# Shaping a minibinder against a thiol:disulfide interchange protein

An isoleucine lies on a loop of the target, a thiol:disulfide interchange protein from Piscirickettsiaceae. It belongs to a hydrophobic patch, while another part of the site offers a helix of polar and charged side chains. We approach both with a 66-residue minibinder.

Target sequence: MNPVLIVKRLSLSMMVLAASNQVVADEAAIQKKLNQLIPNAAAANIKESVIPNVYEVSLGAKIIYMSGDGQYIINGHIINLDTRENLTEQALNETRKTELGKLSSSSMIVYPAKGPKKRTITVFSDIDCPYCRKLHKEIPALNQAGIEVRYMAYPRAGIGSEAYKKAVSVWCAKDSAKAMDEAMTTGHVTSKTCSNPVRKHMQQAENFGVTGTPNIVFDSGRMIPGYAPANELIKLLTHKAS

Starting binder: VSDESRLLFIFILFPQYNRYKQKLESGRLKIEKFIAKPDAWIFYAKDDEGNKILFYYKKGMLEIYE

A model of the two together, with the target as the first chain:
Amino acid sequence: MNPVLIVKRLSLSMMVLAASNQVVADEAAIQKKLNQLIPNAAAANIKESVIPNVYEVSLGAKIIYMSGDGQYIINGHIINLDTRENLTEQALNETRKTELGKLSSSSMIVYPAKGPKKRTITVFSDIDCPYCRKLHKEIPALNQAGIEVRYMAYPRAGIGSEAYKKAVSVWCAKDSAKAMDEAMTTGHVTSKTCSNPVRKHMQQAENFGVTGTPNIVFDSGRMIPGYAPANELIKLLTHKAS
Amino acid sequence: VSDESRLLFIFILFPQYNRYKQKLESGRLKIEKFIAKPDAWIFYAKDDEGNKILFYYKKGMLEIYE
Repeated sequence: MNPVLIVKRLSLSMMVLAASNQVVADEAAIQKKLNQLIPNAAAANIKESVIPNVYEVSLGAKIIYMSGDGQYIINGHIINLDTRENLTEQALNETRKTELGKLSSSSMIVYPAKGPKKRTITVFSDIDCPYCRKLHKEIPALNQAGIEVRYMAYPRAGIGSEAYKKAVSVWCAKDSAKAMDEAMTTGHVTSKTCSNPVRKHMQQAENFGVTGTPNIVFDSGRMIPGYAPANELIKLLTHKAS
Repeated sequence: VSDESRLLFIFILFPQYNRYKQKLESGRLKIEKFIAKPDAWIFYAKDDEGNKILFYYKKGMLEIYE
């Protein structure tokens, strides 16, 4: 064995170990700073970004970047200029996929696929939104293509509004899917109250970064803010990378 | 780490509340009291019109009471 090659291998191993120790120290510094900035920061996921000394910090379905010393944050997207890939959006898709897996479908209004289920979408919806009503008309085509549609409530006018009361009435109905159909087509629903998930759905929408309706979240974690017709959704959902 | 830095960080996570973030940065929203509970932080604030606003942050969710 050539002694020069052995020394070069050991020197490379020591450089790799030193870089790993710096990453461990940086992650600890970032975690310490996060503990000072929010409660329950232990749930944060911290990893290196493609930019040296910049770390990707995931907090639920949200991403920020921090310097290795924990002193600076960057709120924005990392885009590879050669490939035009949005690395931040890819990471957001992964975090949204994880957070979707924590949600119980028992609180949602479910329109199951016809035949074998191929894909699932979760729609944050407002009964008083014209584009939400337009998307609702597309559900049969989505179901026929093997796509399950799950509703979560997001009345944009907020708690105590007419849109909020309609959402509560729909979720409290004996047949919530039928009540949703009536509400979306007529703008009216029989008034009803009960213990319901509408307020929790609104809070969960904010964790996903939902700012408007409809908001369509794929089971991959990809998010489509706004309306898209069934044929475009089906095309996207059958594409390998979505 | 100041109470303002804590609340600013929370607003960065919730861009739909950018209006409050701008008020905080410009001094038009001031924190009067901060309470740290084990898994929740509470900010009692007042805006430049004298309105009292409570910011309640727990487990990745922000609630605002006016």

All structures and binding effects here come from computer models, and none has been tested by experiment. Each variant is made from the best design so far and compared with it. All swaps are in the binder.

## The first helix and outlying contacts

Do F to K at position 9 and Y to Q at position 65 raise binding?

Result: They don't; predicted binding falls sharply. The binder's F9, in its first helix, rests against the target's L34, L37, I38, L59, I64 and I73, while its Y65 hydrogen-bonds to the target's R199. The variant has no reliable pose. Burying a charge is a likely cost, though the swaps are not separated.

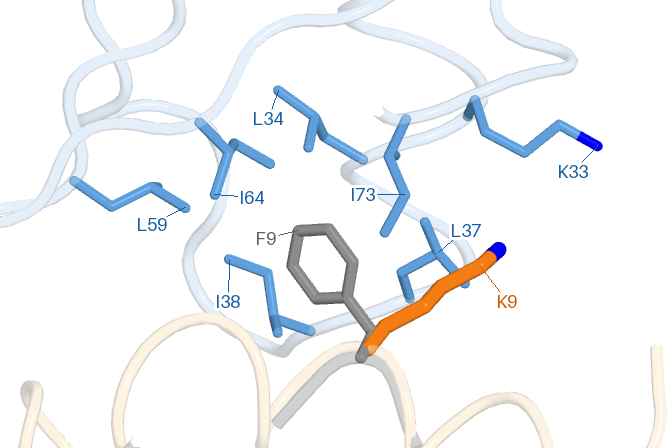
F to K at position 9, overlaid on the earlier pose near the target's L37, I38 and L59, with the old side chain gray, the new one orange and target residues blue. Only one of the repeated predictions is pictured each time, with dashes for its possible hydrogen bonds; the text follows the consensus of the predictions, so the two can differ.

Do D to N at position 39 and Y to L at position 65 improve complementarity?

Result: No, predicted binding is about unchanged. Either residue at loop position 39 only grazes the target's P39 and N40. Leucine cannot keep the hydrogen bond to the target's R199, and the binder's E63 loses its bond to the target's Q203. Both bonds seem dispensable.

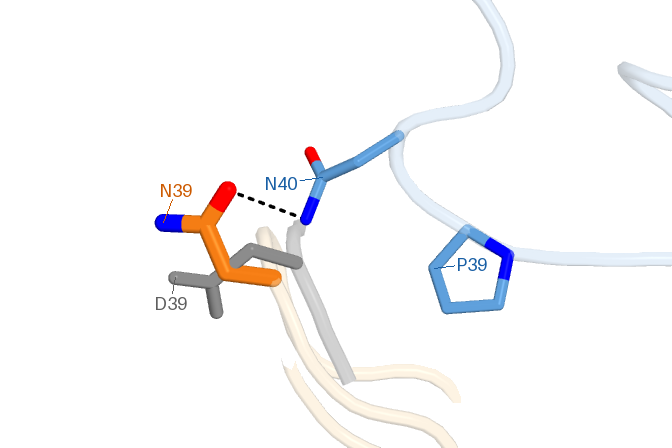
D to N at position 39, beside the target's P39 and N40.

Is a variant with F to E at position 9 and I to L at position 12 predicted to bind more strongly?

Result: No, it appears to bind far more weakly. The binder's I12 originally leans on the target's N75, but now no dependable pose emerges. Leucine is a conservative replacement, so suspicion falls on a carboxylate facing the hydrophobic patch.

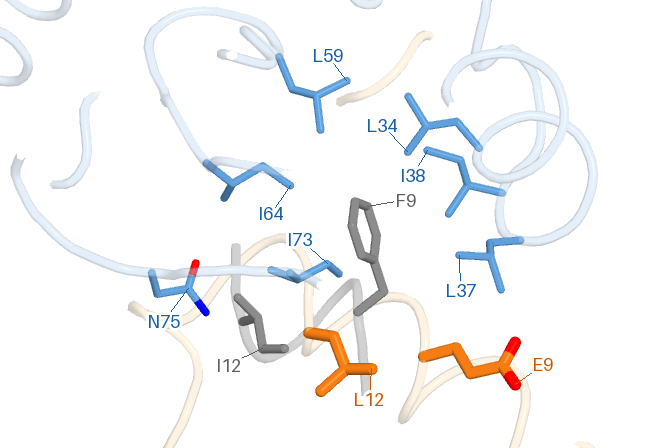
F to E at position 9 and I to L at position 12, near the target's L37, I64, I73 and N75.

Do F to N at position 9 and I to V at position 12 raise binding?

Result: They don't; modelled binding drops steeply. Of the patch, the binder's N9 reaches only L37, and its V12 merely brushes the target's I73 and N75. The pose shifts, pulling the binder's V1 and R6 off the target's Q36. Even uncharged, these smaller side chains seem unable to hold the helix in place.

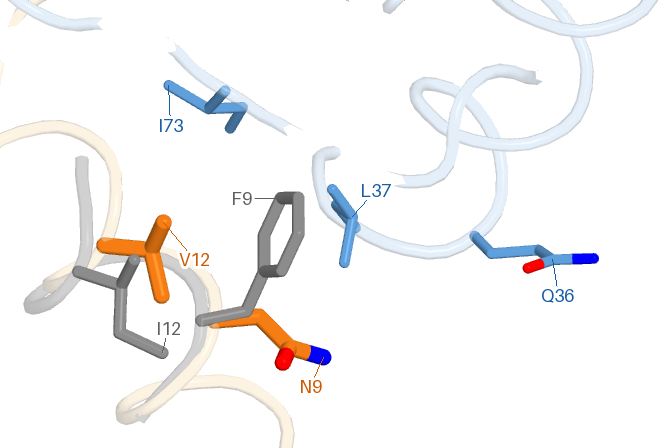
F to N at position 9 and I to V at position 12, with the old binder overlaid on the new pose by the target's Q36, L37 and I73.

## The fourth strand and the rim

Do K to E at position 59 and M to Y at position 61 improve the fit?

Result: Yes, predicted binding improves. The binder's K59 skims the target's N40, whereas E59 has no lasting partner. On the fourth strand, M61 lies against the target's Q203 and Q204, and Y61 against Q203 and E206. The binder's E63 gains a salt bridge to the target's R199, though its L13 loses a backbone hydrogen bond. Tyrosine's ring and hydroxyl may suit this polar helix, but neither swap can take sole credit. Both are carried forward.

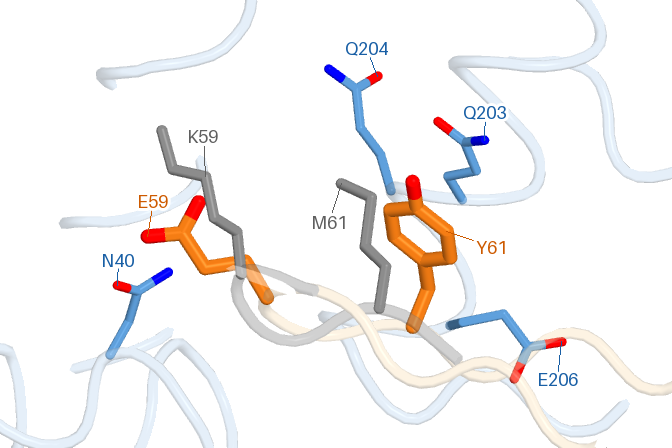
M to Y at position 61 and K to E at position 59, with the target's N40, Q203, Q204 and E206.

Is the variant with S to A at position 5 predicted to bind more strongly?

Result: No, it appears comparable. Both small side chains only graze the target's L37 from the first helix, so the hydroxyl probably contributes little.

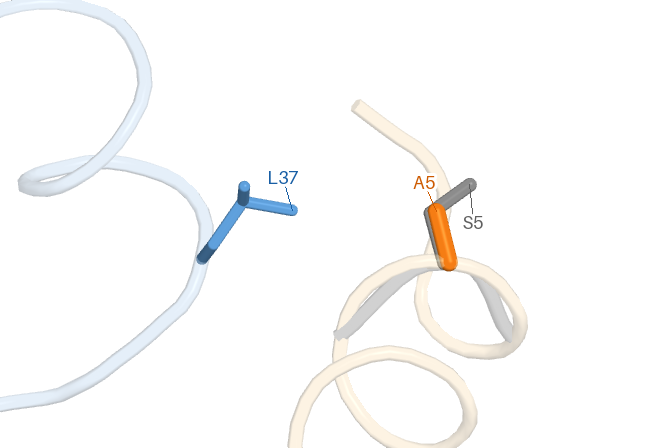
S to A at position 5, next to the target's L37.

Do Y to F at position 17 and G to S at position 60 raise binding?

Result: They don't; they lower it in the prediction. The binder's F17 touches the target's E206 but lacks tyrosine's hydroxyl to hydrogen-bond with it, and the binder's Q16 loses its bond there too. G60 lightly meets the target's K62, E206 and N207, while S60 grazes only N207. Lost hydrogen bonds or a less pliable loop could be responsible.

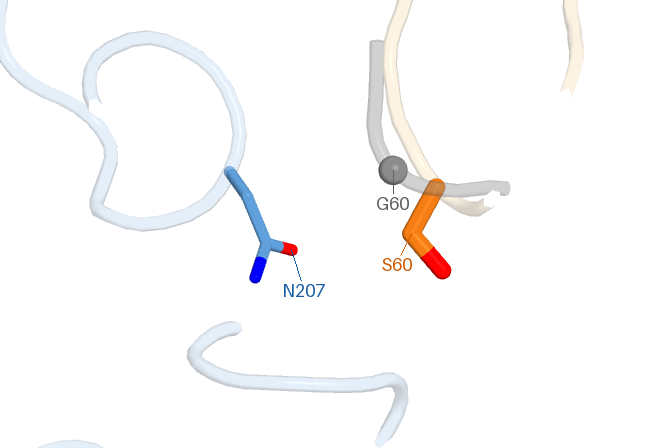
G to S at position 60, beside the target's N207.

Does V to M at position 1 improve complementarity?

Result: No, computed binding is about the same. The binder's V1 touches the target's Q36, and the longer methionine also reaches K33 and L37. Extra contact from a chain end may be too mobile to pay.

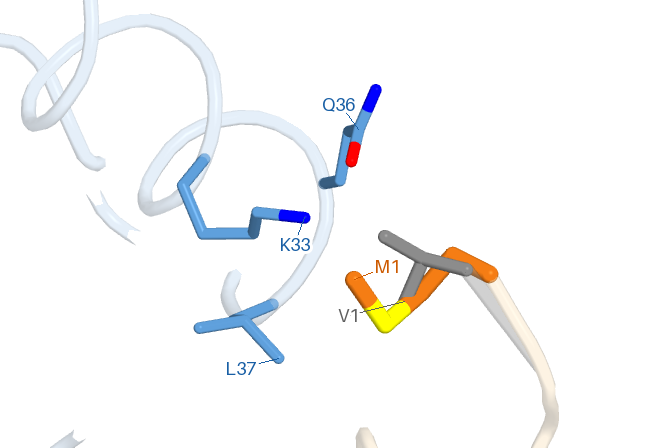
V to M at position 1, with the target's K33, Q36 and L37.

## Along the first helix

Is the variant with I to Q at position 12 predicted to bind more strongly?

Result: No, it looks much the same. The binder's I12 now rests against the target's I64 and N75. Glutamine lies along I64 and I73 and makes a hydrogen bond with N75 that involves the backbone. This position probably sits at the patch's edge, where a polar tip is acceptable.

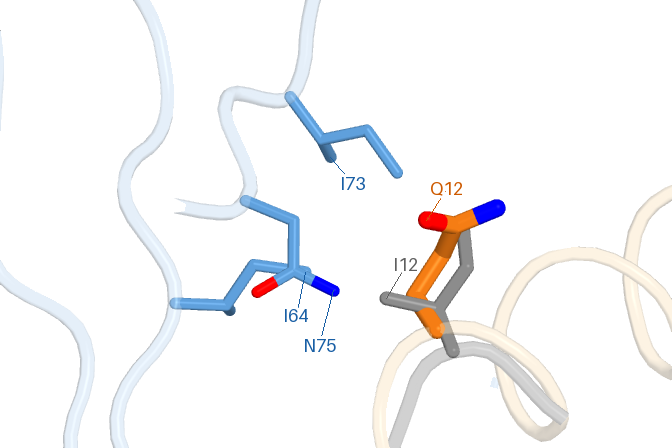
I to Q at position 12, among the target's I64, I73 and N75.

Does F to L at position 9 raise binding?

Result: It doesn't; predicted binding falls. Leucine keeps the target's L37 and I38 but misses L34, L59, I64 and I73. This swap isolates position 9, and it suggests that being hydrophobic is not enough: the side chain needs the ring's breadth to span the patch.

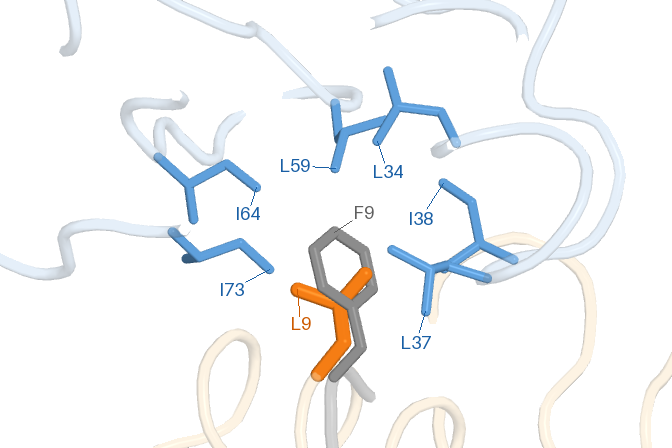
F to L at position 9, facing the target's L34, L37, I38, L59, I64 and I73.

Do R to L at position 6 and F to M at position 9 improve the fit?

Result: No, modelled binding is much worse, and the binder finds no trustworthy pose. Its R6 normally lies along the target's L37 and hydrogen-bonds to the backbone of Q36. Leucine's side chain cannot make that bond, and methionine lacks the flat ring, so both may contribute.

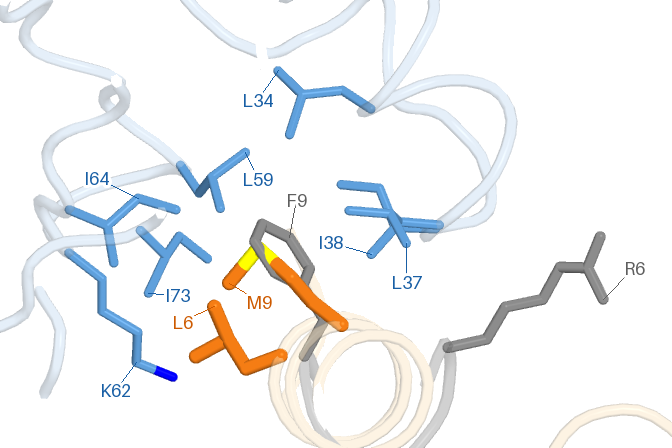
F to M at position 9 and R to L at position 6, near the target's L34, L37, I38 and L59.

Is the variant with L to N at position 13 predicted to bind more strongly?

Result: No, it appears far weaker. The binder's L13, a helical turn beyond F9, nestles against the target's L59 and K62. With asparagine alone changed, the pose becomes uncertain. An amide is probably a poor partner for a leucine and the greasy stem of a lysine.

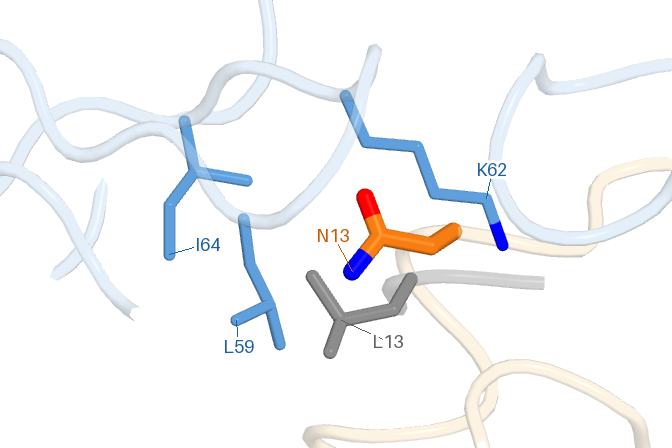
L to N at position 13, by the target's L59, K62 and I64.

Do R to K at position 6 and E to K at position 63 raise binding?

Result: They don't; they lower predicted binding. Unlike arginine, the binder's K6 only brushes the target's Q36 and L37. Its K63 gives up the salt bridge to the target's R199 and the hydrogen bond to Q203, and brings a like charge toward the arginine. The binder's Y17 and Y65 also lose hydrogen bonds. Either swap could explain the decline.

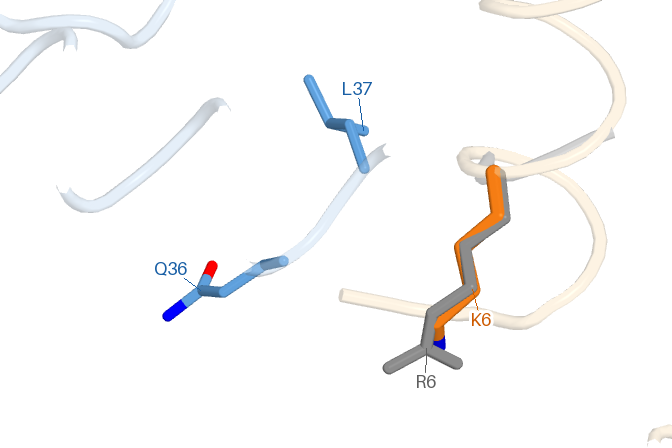
R to K at position 6, beside the target's Q36 and L37.

## The strands and neighbouring loops

Does Y to V at position 65 improve complementarity?

Result: No, predicted binding holds about level. Valine, at the end of the fourth strand, drops the hydrogen bond to the target's R199 and finds no stable replacement. As with leucine earlier, that bond appears to be worth little.

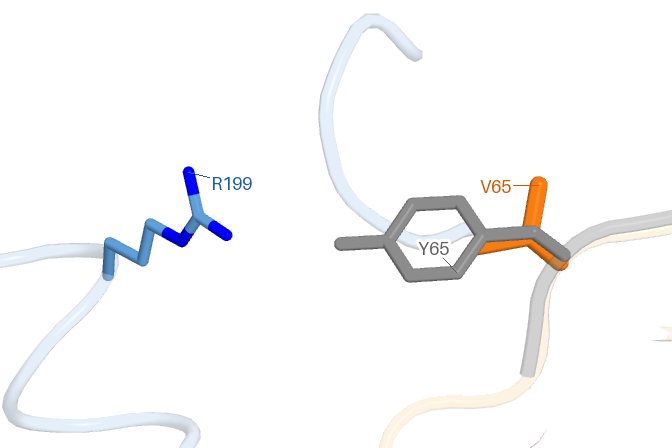
Y to V at position 65, near the target's R199.

Is the variant with F to I at position 14 predicted to bind more strongly?

Result: No, it appears to bind more weakly. The binder's F14, just past the first helix, covers the target's K62 and E206, but isoleucine keeps only E206. New backbone hydrogen bonds from the binder's L13 and L62 do not compensate. An aromatic face may suit the lysine better.

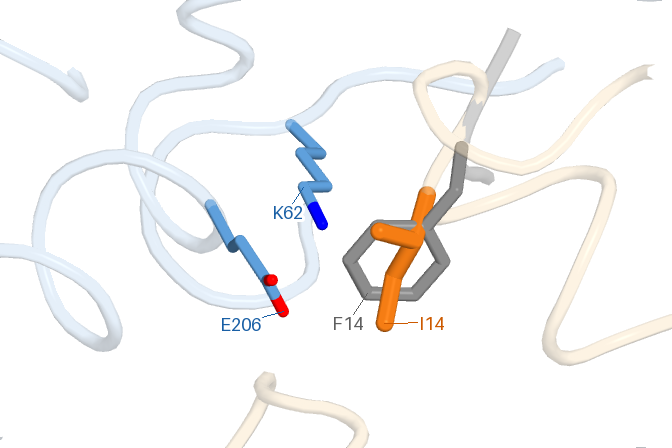
F to I at position 14, with the target's K62 and E206.

Does W to Y at position 41 raise binding?

Result: It does, in the prediction, and the swap is carried forward. From the second strand, the binder's W41 touches the target's Q36, L37, I38 and P39. Tyrosine keeps all but Q36. The smaller ring may sit more comfortably, but the contacts alone do not explain the gain.

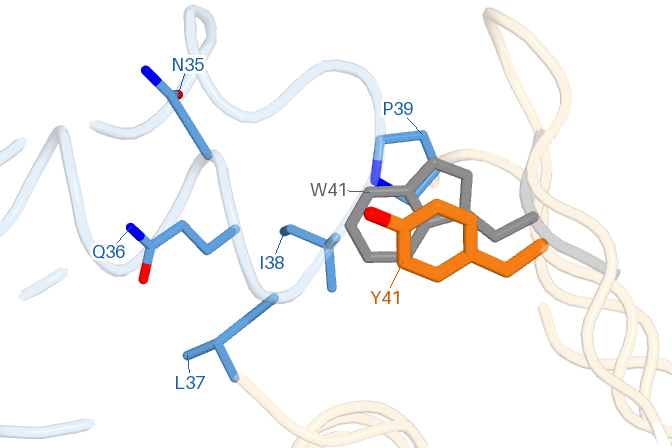
W to Y at position 41, against the target's Q36, L37, I38 and P39.

Does E to T at position 59 improve the fit?

Result: No, computed binding is essentially unchanged. Glutamate makes no lasting contact, and threonine only skims the target's P39 and N40. A hydrogen bond to the target's E206 is lost at the binder's Q16 and gained at the backbone of its L62. A negative charge at position 59 seems unnecessary.

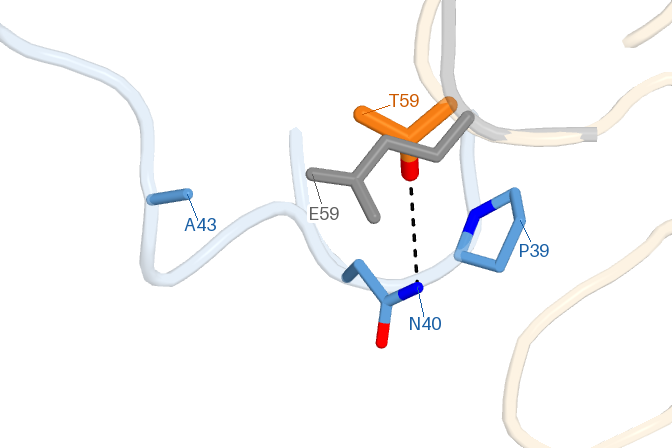
E to T at position 59, near the target's P39 and N40.

## The whole interface

The best design overall carries W to Y at position 41, K to E at position 59 and M to Y at position 61. It is predicted to bind far better than the start, with a confidently modelled interface.

Final binder: VSDESRLLFIFILFPQYNRYKQKLESGRLKIEKFIAKPDAYIFYAKDDEGNKILFYYKEGYLEIYE

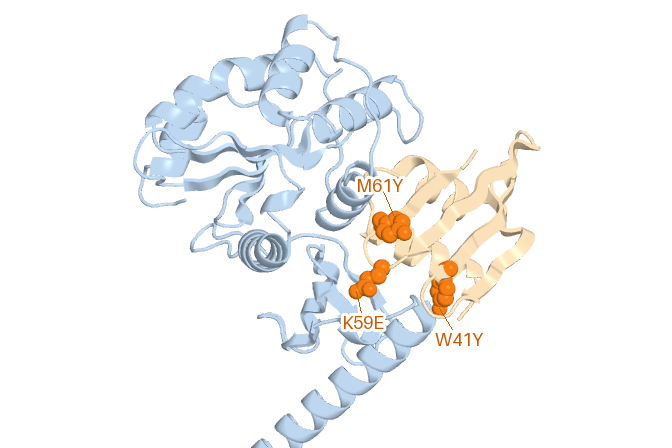
The final complex, with the target pale blue, the binder pale orange and the changed side chains as orange spheres.

So what does this target want? Above all, the predictions favor F9 spanning its hydrophobic patch and L13 against its L59 and K62. They also favor the binder's aromatic F14 over the target's K62, and tyrosine rather than tryptophan at position 41, against the target's L37, I38 and P39.

With less certainty, because these were changed in pairs, they favor keeping the binder's R6 for the target's Q36 backbone, Y17 for E206, G60 beside N207, Y61 against Q203 and E206, and an acidic E63 opposite R199.

Binder positions 1, 5, 12, 39, 59 and 65 each tolerate a swap with little predicted effect. The changes to avoid are a smaller or polar side chain at position 9, a polar one at 13, and loss of the ring at 14.